The binder covers the β-sheet face of cyanobacterial small ribosomal subunit protein bS6, along with a neighbouring helix and loops. This surface mixes exposed methionine, leucine and tyrosine side chains with charged groups and accessible backbone.

Target sequence: MSNNYEMMYILRPDLSEEQVQEVSSKYKTMLQDSGASDLQVQVRGKRHLAYPIQNFNDGIYIQVNYKADGSQIKAVERDMRLGEMVIRYLTMKLDAEPIALEADAPPSEPAAPGA

The binder is a 123-residue nanobody, and its variants form a ranked series, each compared with the best so far, the current lead. All structures and binding effects described here are computed, not measured. Numbering is sequential along each chain and follows no antibody scheme.

Starting sequence: DVQLVESGGGLVQPGGSLRLSCVASGFTFSEYAMGWVRQAPGKGLEWVSDISIGGGTNYADSVKGRFAISRDNAKNTLYLQMNRLKPEDTAVYYCARHSFLLEWFPGRYNAIAGQGTQVTVSS

Structure prediction before any mutation:
Amino acid sequence: MSNNYEMMYILRPDLSEEQVQEVSSKYKTMLQDSGASDLQVQVRGKRHLAYPIQNFNDGIYIQVNYKADGSQIKAVERDMRLGEMVIRYLTMKLDAEPIALEADAPPSEPAAPGA
Amino acid sequence: DVQLVESGGGLVQPGGSLRLSCVASGFTFSEYAMGWVRQAPGKGLEWVSDISIGGGTNYADSVKGRFAISRDNAKNTLYLQMNRLKPEDTAVYYCARHSFLLEWFPGRYNAIAGQGTQVTVSS
Repeated sequence: MSNNYEMMYILRPDLSEEQVQEVSSKYKTMLQDSGASDLQVQVRGKRHLAYPIQNFNDGIYIQVNYKADGSQIKAVERDMRLGEMVIRYLTMKLDAEPIALEADAPPSEPAAPGA
Repeated sequence: DVQLVESGGGLVQPGGSLRLSCVASGFTFSEYAMGWVRQAPGKGLEWVSDISIGGGTNYADSVKGRFAISRDNAKNTLYLQMNRLKPEDTAVYYCARHSFLLEWFPGRYNAIAGQGTQVTVSS
């Protein structure tokens, strides 16, 4: 059975546009080669992080929506973990294909930690 | 109904350890990324850690190397092992389902957090 997945990952902010394209294409191809279909890749752009990740205060958000049986998720995430360009990633299963995301409101919920 | 119930908090001395648990019900736990956020007294929410459906883990810099997130899908339970606790870790800790973890898309997913469990680190 095929399921709808959404993967969001955040890249280091110091990557060039060419490097961003290379990384996004790599993971798109990995998903396609492992049997994913209906891939939609959205480069959401560089954004200020509500909290630092690996001492970066910004990150480049990339969203990938796809259909797959789910067997490919662990391998893709392992590659992201072992590489040095992805600083955070999450995959989730959706009940339906997502409606196109709105142009970005600033994060409204996390205040910077006020410590 | 969707519910997340945190437990395992308490009062502990600096350098001590606690293990938090979060029992989920009302949804297919294994299909969601899960994580922990915390709120110190008088502060906003701070992301602590998350775990993807593929098992990949992410940690905030302030807790990396000291905290370990894990999940047991058979028990619908999320865990946070907290070691070498510091007074700065004092907070209410909330278990959260995926959209809280992404912070950039509040309300787009069914973001849900539990009632929280208090962790107090004090000498």

## Trial 1: Glu31Asp

Glu31Asp is predicted to render the binder more potent at binding the target. The shorter acid keeps the packing and salt bridge with target Lys93 and adds a backbone-to-backbone hydrogen bond to it, despite lying near the like-charged target Asp95. The pose shifts, and binder Tyr32, Trp47 and Ile53 gain contacts with target Asp95, Ile53 and the Thr91 backbone, respectively, while binder Phe105 leaves target Met8. Closer backbone pairing may explain the gain. This variant becomes the current lead.

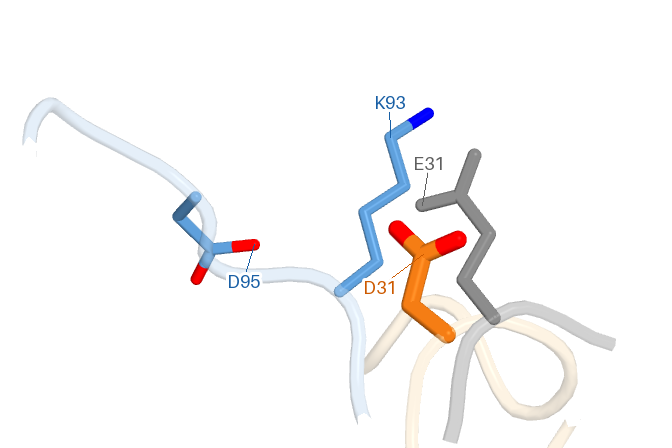
Glu31Asp beside target Lys93 and Asp95, with the old side chain gray, the new one orange and target residues blue. The close-ups each come from a single predicted structure, whose polar contacts are dashed; only those that persist from model to model count as bonds in the text.

## Trial 2: Asp31Leu

Modelling suggests that Asp31Leu may render the binder far less potent than the current lead. No reliable pose emerges. Leucine cannot form the salt bridge with target Lys93, a plausible reason for the loss, and the lead keeps aspartate.

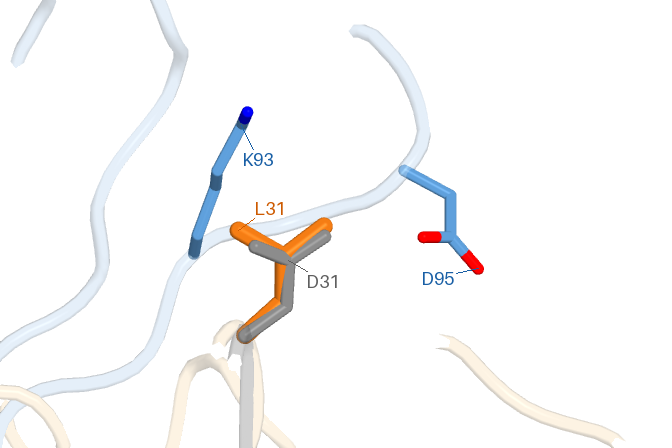
Asp31Leu, laid onto the earlier pose, with target Lys93 and Asp95.

## Trial 3: Trp104Phe

Trp104Phe, when compared with the current lead, produces roughly equivalent predicted binding. Both rings rest against target Met8, Arg44, Arg47 and Tyr61, so the smaller aromatic appears sufficient in this pose. Tryptophan stays.

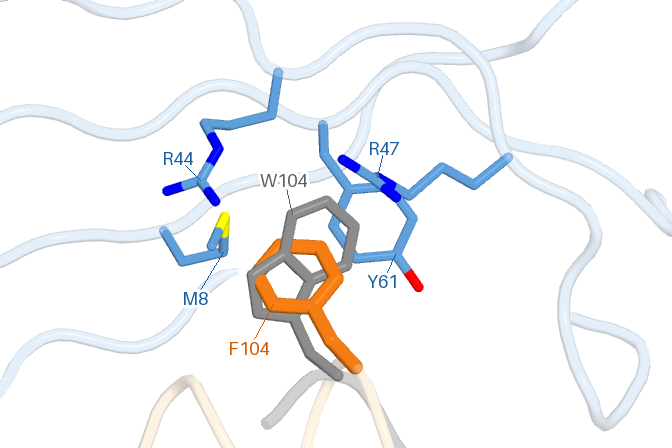
Trp104Phe with target Met8, Arg44, Arg47 and Tyr61.

## Trial 4: Asn58His

Asn58His is expected to render the binder far less potent. Binder Asn58 lies against target Arg88 and hydrogen-bonds to the backbone of target Tyr89, whereas the variant cannot be placed with confidence. A bulkier ring may not fit this backbone contact. The swap is dropped.

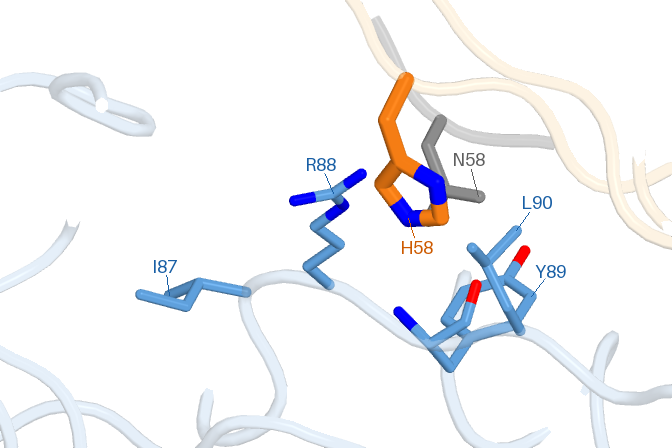
Asn58His with target Ile87, Arg88, Tyr89 and Leu90.

## Trial 5: Phe100Trp and Pro106Leu

Phe100Trp and Pro106Leu together may render the binder, as modelled, far more potent than the current lead. Binder Phe100 covers target Met8, Ile10, Tyr61, Arg88 and Leu90; the tryptophan instead meets target Asp104, Ala105 and Pro107. Binder Leu106 reaches target Tyr61, where proline has no lasting contact.

The pose shifts, bringing binder Leu101 onto target Glu6 and Leu90, and binder Leu102 onto target Met8. Binder Asp31 escapes the nearby charge of target Asp95, although binder Glu103 loses its salt bridge to target Arg88 and binder Trp104 leaves target Tyr61. Better hydrophobic coverage of the sheet may outweigh these losses, but neither swap can be credited alone. Both are carried forward.

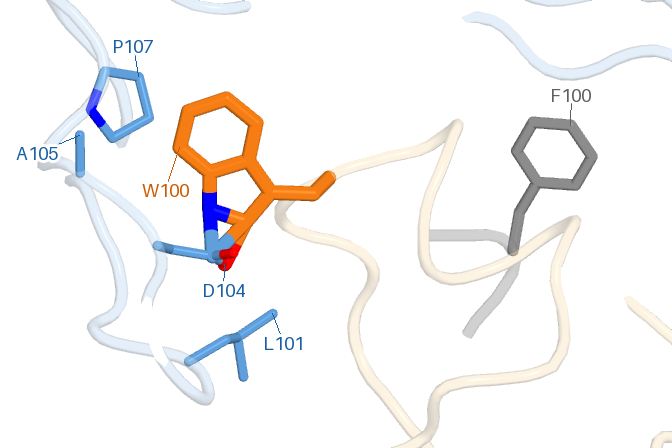
Phe100Trp, with the old binder laid onto the new pose, beside target Leu101, Asp104, Ala105 and Pro107.

## Trial 6: Asn58Gln

Asn58Gln produces much looser computed binding than the current lead. Glutamine preserves the contact with target Arg88 and the bond to the target Tyr89 backbone, and adds packing against Tyr89. However, binder Trp47 loses target Ile53, and binder Gly56 loses its hydrogen bond to target Glu77. The extra methylene may displace these neighbours, and asparagine stays.

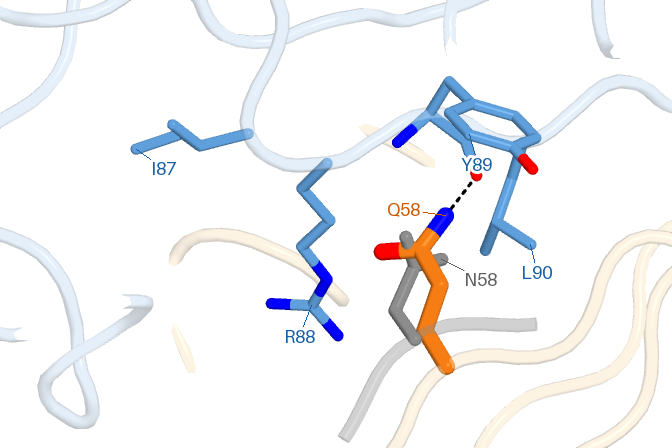
Asn58Gln with target Ile87, Arg88, Tyr89 and Leu90.

## Trial 7: Gly56Asp

Gly56Asp is predicted to render the binder much less potent. The glycine backbone hydrogen-bonds to target Glu77, while the variant has no dependable pose. An added side chain could crowd the helix or strain the binder loop, and this one could also repel Glu77. Glycine is retained.

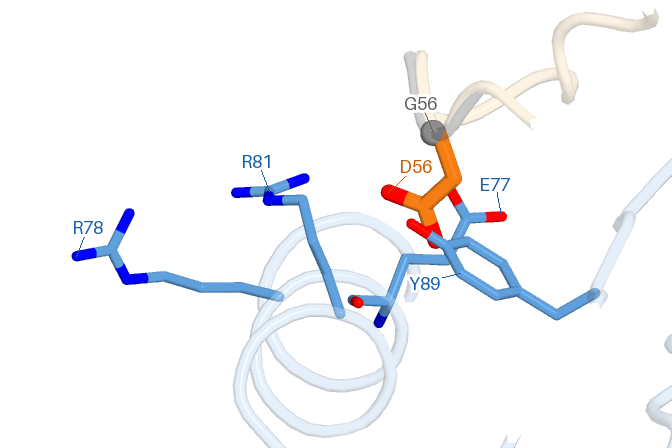
Gly56Asp, laid onto the earlier pose, with target Glu77, Arg78, Arg81 and Tyr89.

## Trial 8: Gly26Arg

Gly26Arg may leave the binder, by prediction, about as potent as the current lead. Neither residue holds a persistent contact with the target, which probably explains why a large charged side chain makes so little difference. The lead is unchanged.

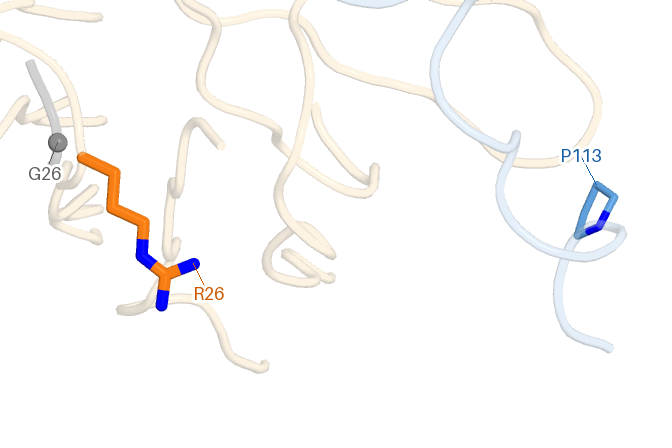
Gly26Arg with target Pro113.

## Trial 9: Gly54Ile

Gly54Ile, compared with the current lead, produces far looser modelled binding. The glycine only grazes target Ile73, Lys74 and Glu77, and the variant's placement is uncertain. There may be too little room beside this helix for a branched side chain. The swap is set aside.

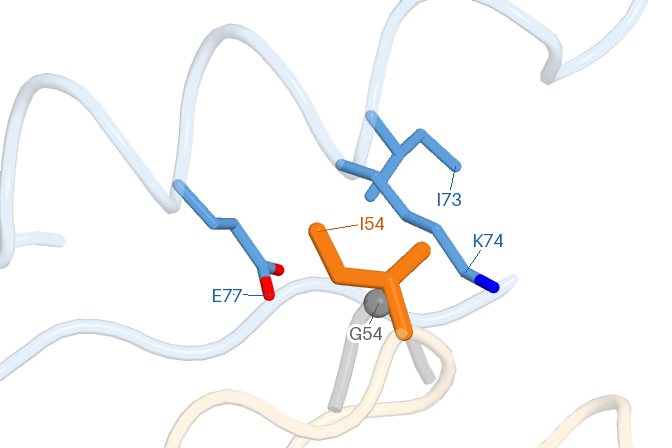
Gly54Ile, laid onto the earlier pose, with target Ile73, Lys74 and Glu77.

## Trial 10: His98Leu

His98Leu is computed to render the binder more potent. Both residues make only glancing contact with target Leu90 and Met92, so the contacts do not explain the gain. A nonpolar side chain may simply suit these hydrophobic neighbours better. The swap joins the current lead.

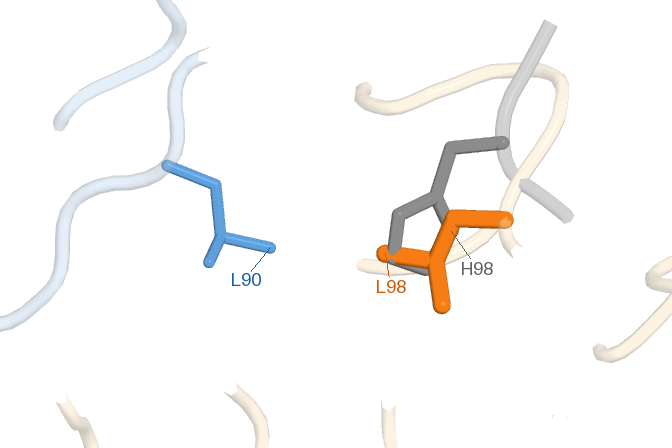
His98Leu with target Leu90.

## Trial 11: Gly56Tyr

Gly56Tyr may render the binder, in the model, far less potent than the current lead. No convincing pose remains to support the backbone hydrogen bond to target Glu77. Since neutral tyrosine fares as poorly as aspartate, glycine's size or backbone freedom probably matters more than charge. Glycine stays.

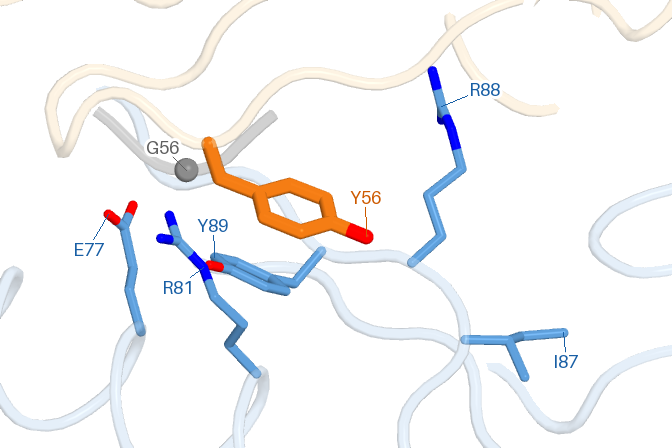
Gly56Tyr with target Glu77, Arg81, Ile87, Arg88 and Tyr89.

## Trial 12: Gly54His

Gly54His produces looser predicted binding than the current lead. Histidine leans on target Ile73 and hydrogen-bonds to the backbone of target Gly70, but binder Gly56 loses its bond to target Glu77. These new contacts may soften the penalty relative to isoleucine, yet bulk still seems to disturb the loop. The swap is not kept.

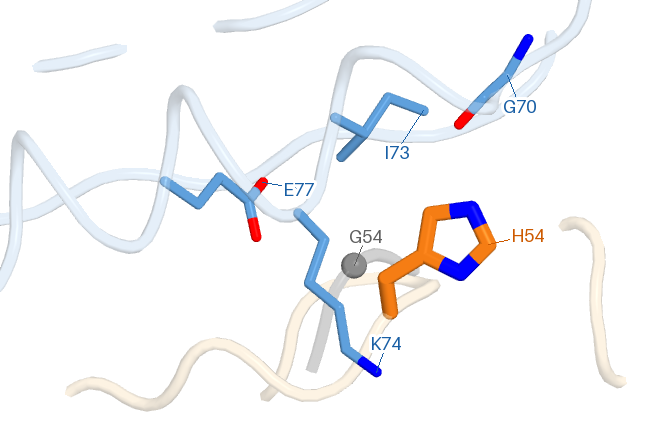
Gly54His with target Gly70, Ile73, Lys74 and Glu77.

## Trial 13: Phe105Asp and Gly107Asp

Phe105Asp with Gly107Asp is expected to render the binder far less potent. In the current lead, binder Phe105 nestles among target Met8, Ile10, Tyr61, Arg88, Tyr89 and Leu90, with its backbone hydrogen-bonded to Tyr61, while binder Gly107 brushes target Ala50. Neither aspartate finds a stable partner. The pose shifts, separating binder Trp47 from target Ile53 and binder Leu101 from target Glu6 and Met8. This pair cannot apportion the loss, and both swaps are dropped.

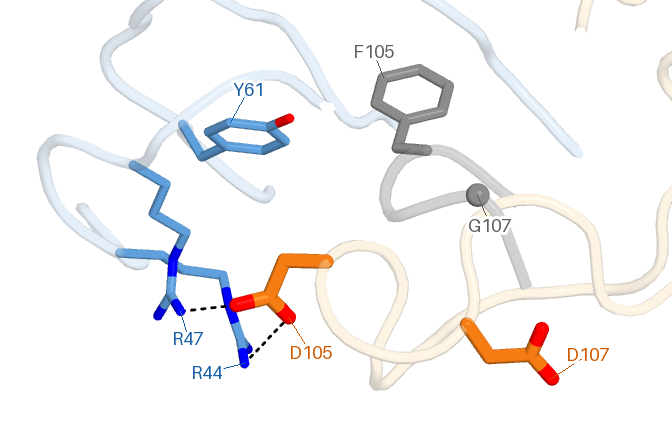
Phe105Asp and Gly107Asp, with the old binder laid onto the new pose, beside target Arg44, Arg47 and Tyr61.

## Trial 14: Phe105Asp

Phe105Asp alone may render the binder, as computed, far less potent than the current lead. Aspartate trades the ring's broad contacts for target Ala50. Binder Trp104 settles against target Arg88 and Leu90, while binder Leu106 loses target Tyr61. This swap thus suffices for a large loss, probably because a small charged group cannot cover the largely hydrophobic patch. Phenylalanine stays.

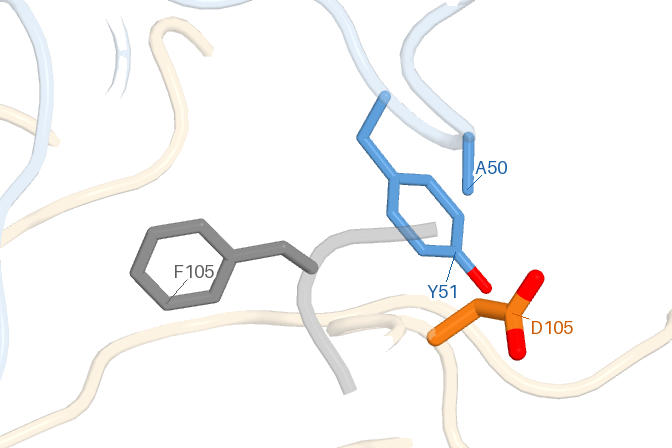
Phe105Asp, with the old binder laid onto the new pose, beside target Ala50 and Tyr51.

## Trial 15: Trp104Phe

Trp104Phe, when compared with the current lead, produces looser predicted binding. Tryptophan now only skims target Arg88 and Leu90, and phenylalanine skims Arg88 alone, a difference too faint to explain the result fully. The same swap is neutral in trial 3, before the loop's contacts rearrange, so its effect appears to depend on context. Tryptophan is retained.

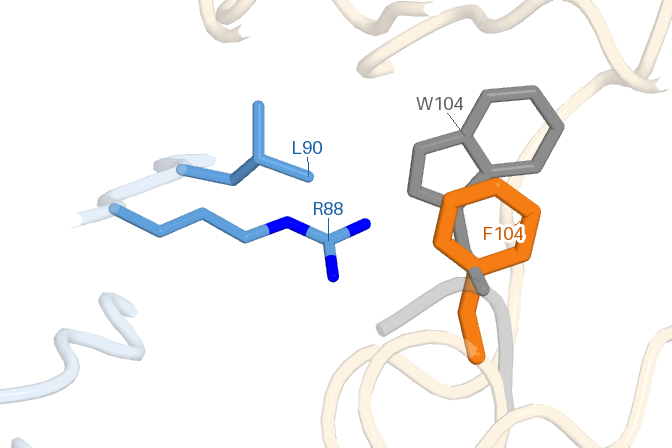
Trp104Phe with target Arg88 and Leu90.

## Trial 16: Ile53His and Leu106Tyr

Ile53His with Leu106Tyr is predicted to render the binder less potent. Binder Ile53 fits against target Tyr5, Ile73, Thr91 and Met92; histidine keeps the backbone bond to Thr91 but lies against target Lys93 instead. Binder Tyr106 retains target Tyr61 and adds packing and a hydrogen bond with target Arg47, while binder Asp31 again nears the like-charged target Asp95. Lost hydrophobic packing may outweigh the tyrosine's new contacts, although the swaps are not separated. Neither is kept.

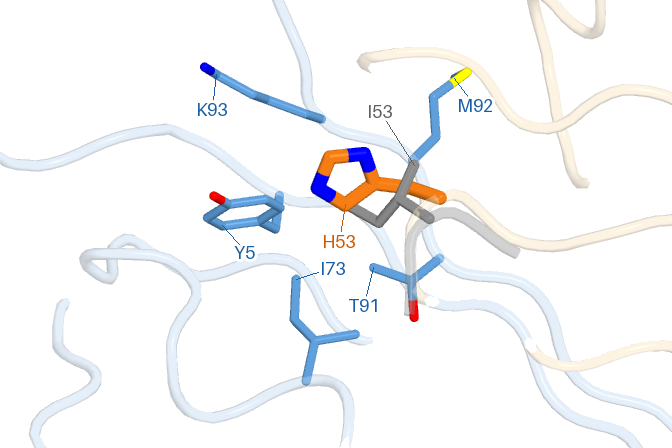
Ile53His with target Tyr5, Ile73, Thr91, Met92 and Lys93.

## Trial 17: Ile53Asn and Gly107Asp

Ile53Asn and Gly107Asp may render the binder, by prediction, far less potent than the current lead. The variant has no trustworthy pose. Polar asparagine may be a poor match for target Tyr5, Ile73 and Met92, and aspartate adds bulk and charge near target Ala50. Either could be responsible, and both are discarded.

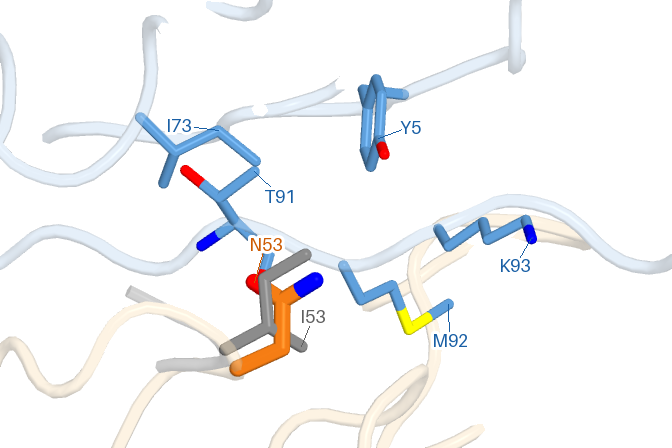
Ile53Asn, laid onto the earlier pose, with target Tyr5, Ile73, Thr91, Met92 and Lys93.

## Trial 18: Asp50Leu and Gly54Tyr

Asp50Leu with Gly54Tyr produces much looser modelled binding than the current lead, and the pose is unresolved. Binder Asp50 contacts target Leu90 and forms a salt bridge with target Arg88, which leucine cannot reproduce. Tyrosine adds bulk beside the target helix, where other replacements for binder Gly54 already fare poorly, so the salt bridge's own value remains unknown. The lead stands.

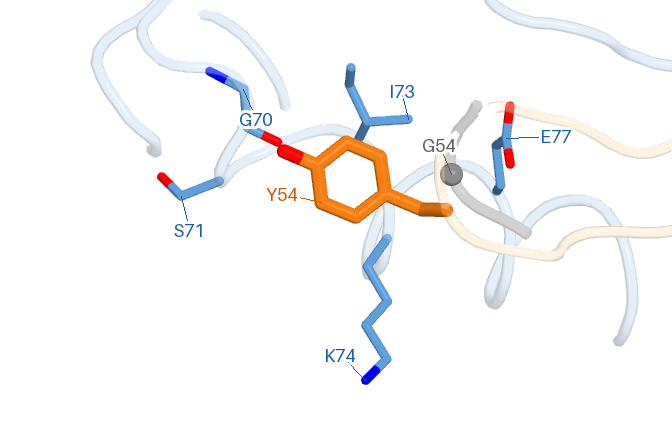
Gly54Tyr with target Gly70, Ser71, Ile73, Lys74 and Glu77.

## Trial 19: Gly56Met and Trp104Gln

Gly56Met with Trp104Gln is expected to render the binder far less potent. No reliable pose is found. Methionine replaces the glycine bonded to target Glu77, and glutamine removes a ring lying near target Arg88 and Leu90. The loss matches the other swaps at binder position 56, though glutamine may contribute. Neither is adopted.

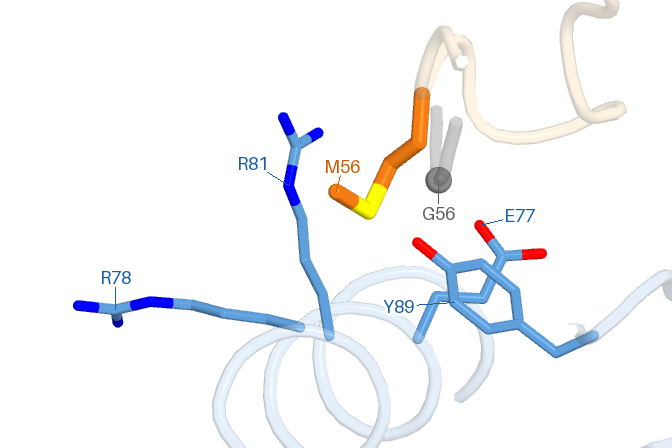
Gly56Met with target Glu77, Arg78, Arg81 and Tyr89.

## The final design and the target's preferences

The best design is the lead from trial 10, carrying Glu31Asp, His98Leu, Phe100Trp and Pro106Leu. Its predicted binding is far stronger than that of the start, and its interface is modelled with confidence.

Final sequence: DVQLVESGGGLVQPGGSLRLSCVASGFTFSDYAMGWVRQAPGKGLEWVSDISIGGGTNYADSVKGRFAISRDNAKNTLYLQMNRLKPEDTAVYYCARLSWLLEWFLGRYNAIAGQGTQVTVSS

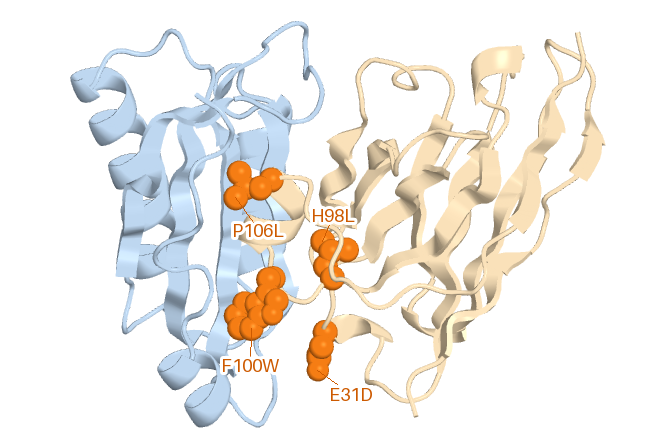
The final complex, with the target pale blue, the binder pale orange and side chains that differ from the start as orange spheres.

The predictions favor hydrophobic coverage of the sheet around target Met8, Ile10, Tyr61 and Leu90. Binder Phe105 is central, flanked by Leu101, Leu102 and Leu106, with leucine also preferred at position 98 and tryptophan at 104. Binder Trp100 reaches toward target Pro107, though its benefit is seen only together with Leu106. Binder Ile53 supplies nonpolar packing beside target Tyr5 and Ile73, and the unvaried binder Trp47 covers target Tyr51 and Ile53.

Around this core, the predictions favor short polar side chains: binder Asp31 at target Lys93, and binder Asn58 at the backbone of target Tyr89. Binder Asp50 pairs with target Arg88, although it is never tested alone. Glycine is favored at binder positions 54 and 56, beside the helix bearing target Glu77. The changes to avoid are side chains at those glycines, a larger residue at 58, loss of the acid at 31, an acid in place of the ring at 105 and, less certainly, a polar residue at binder position 53.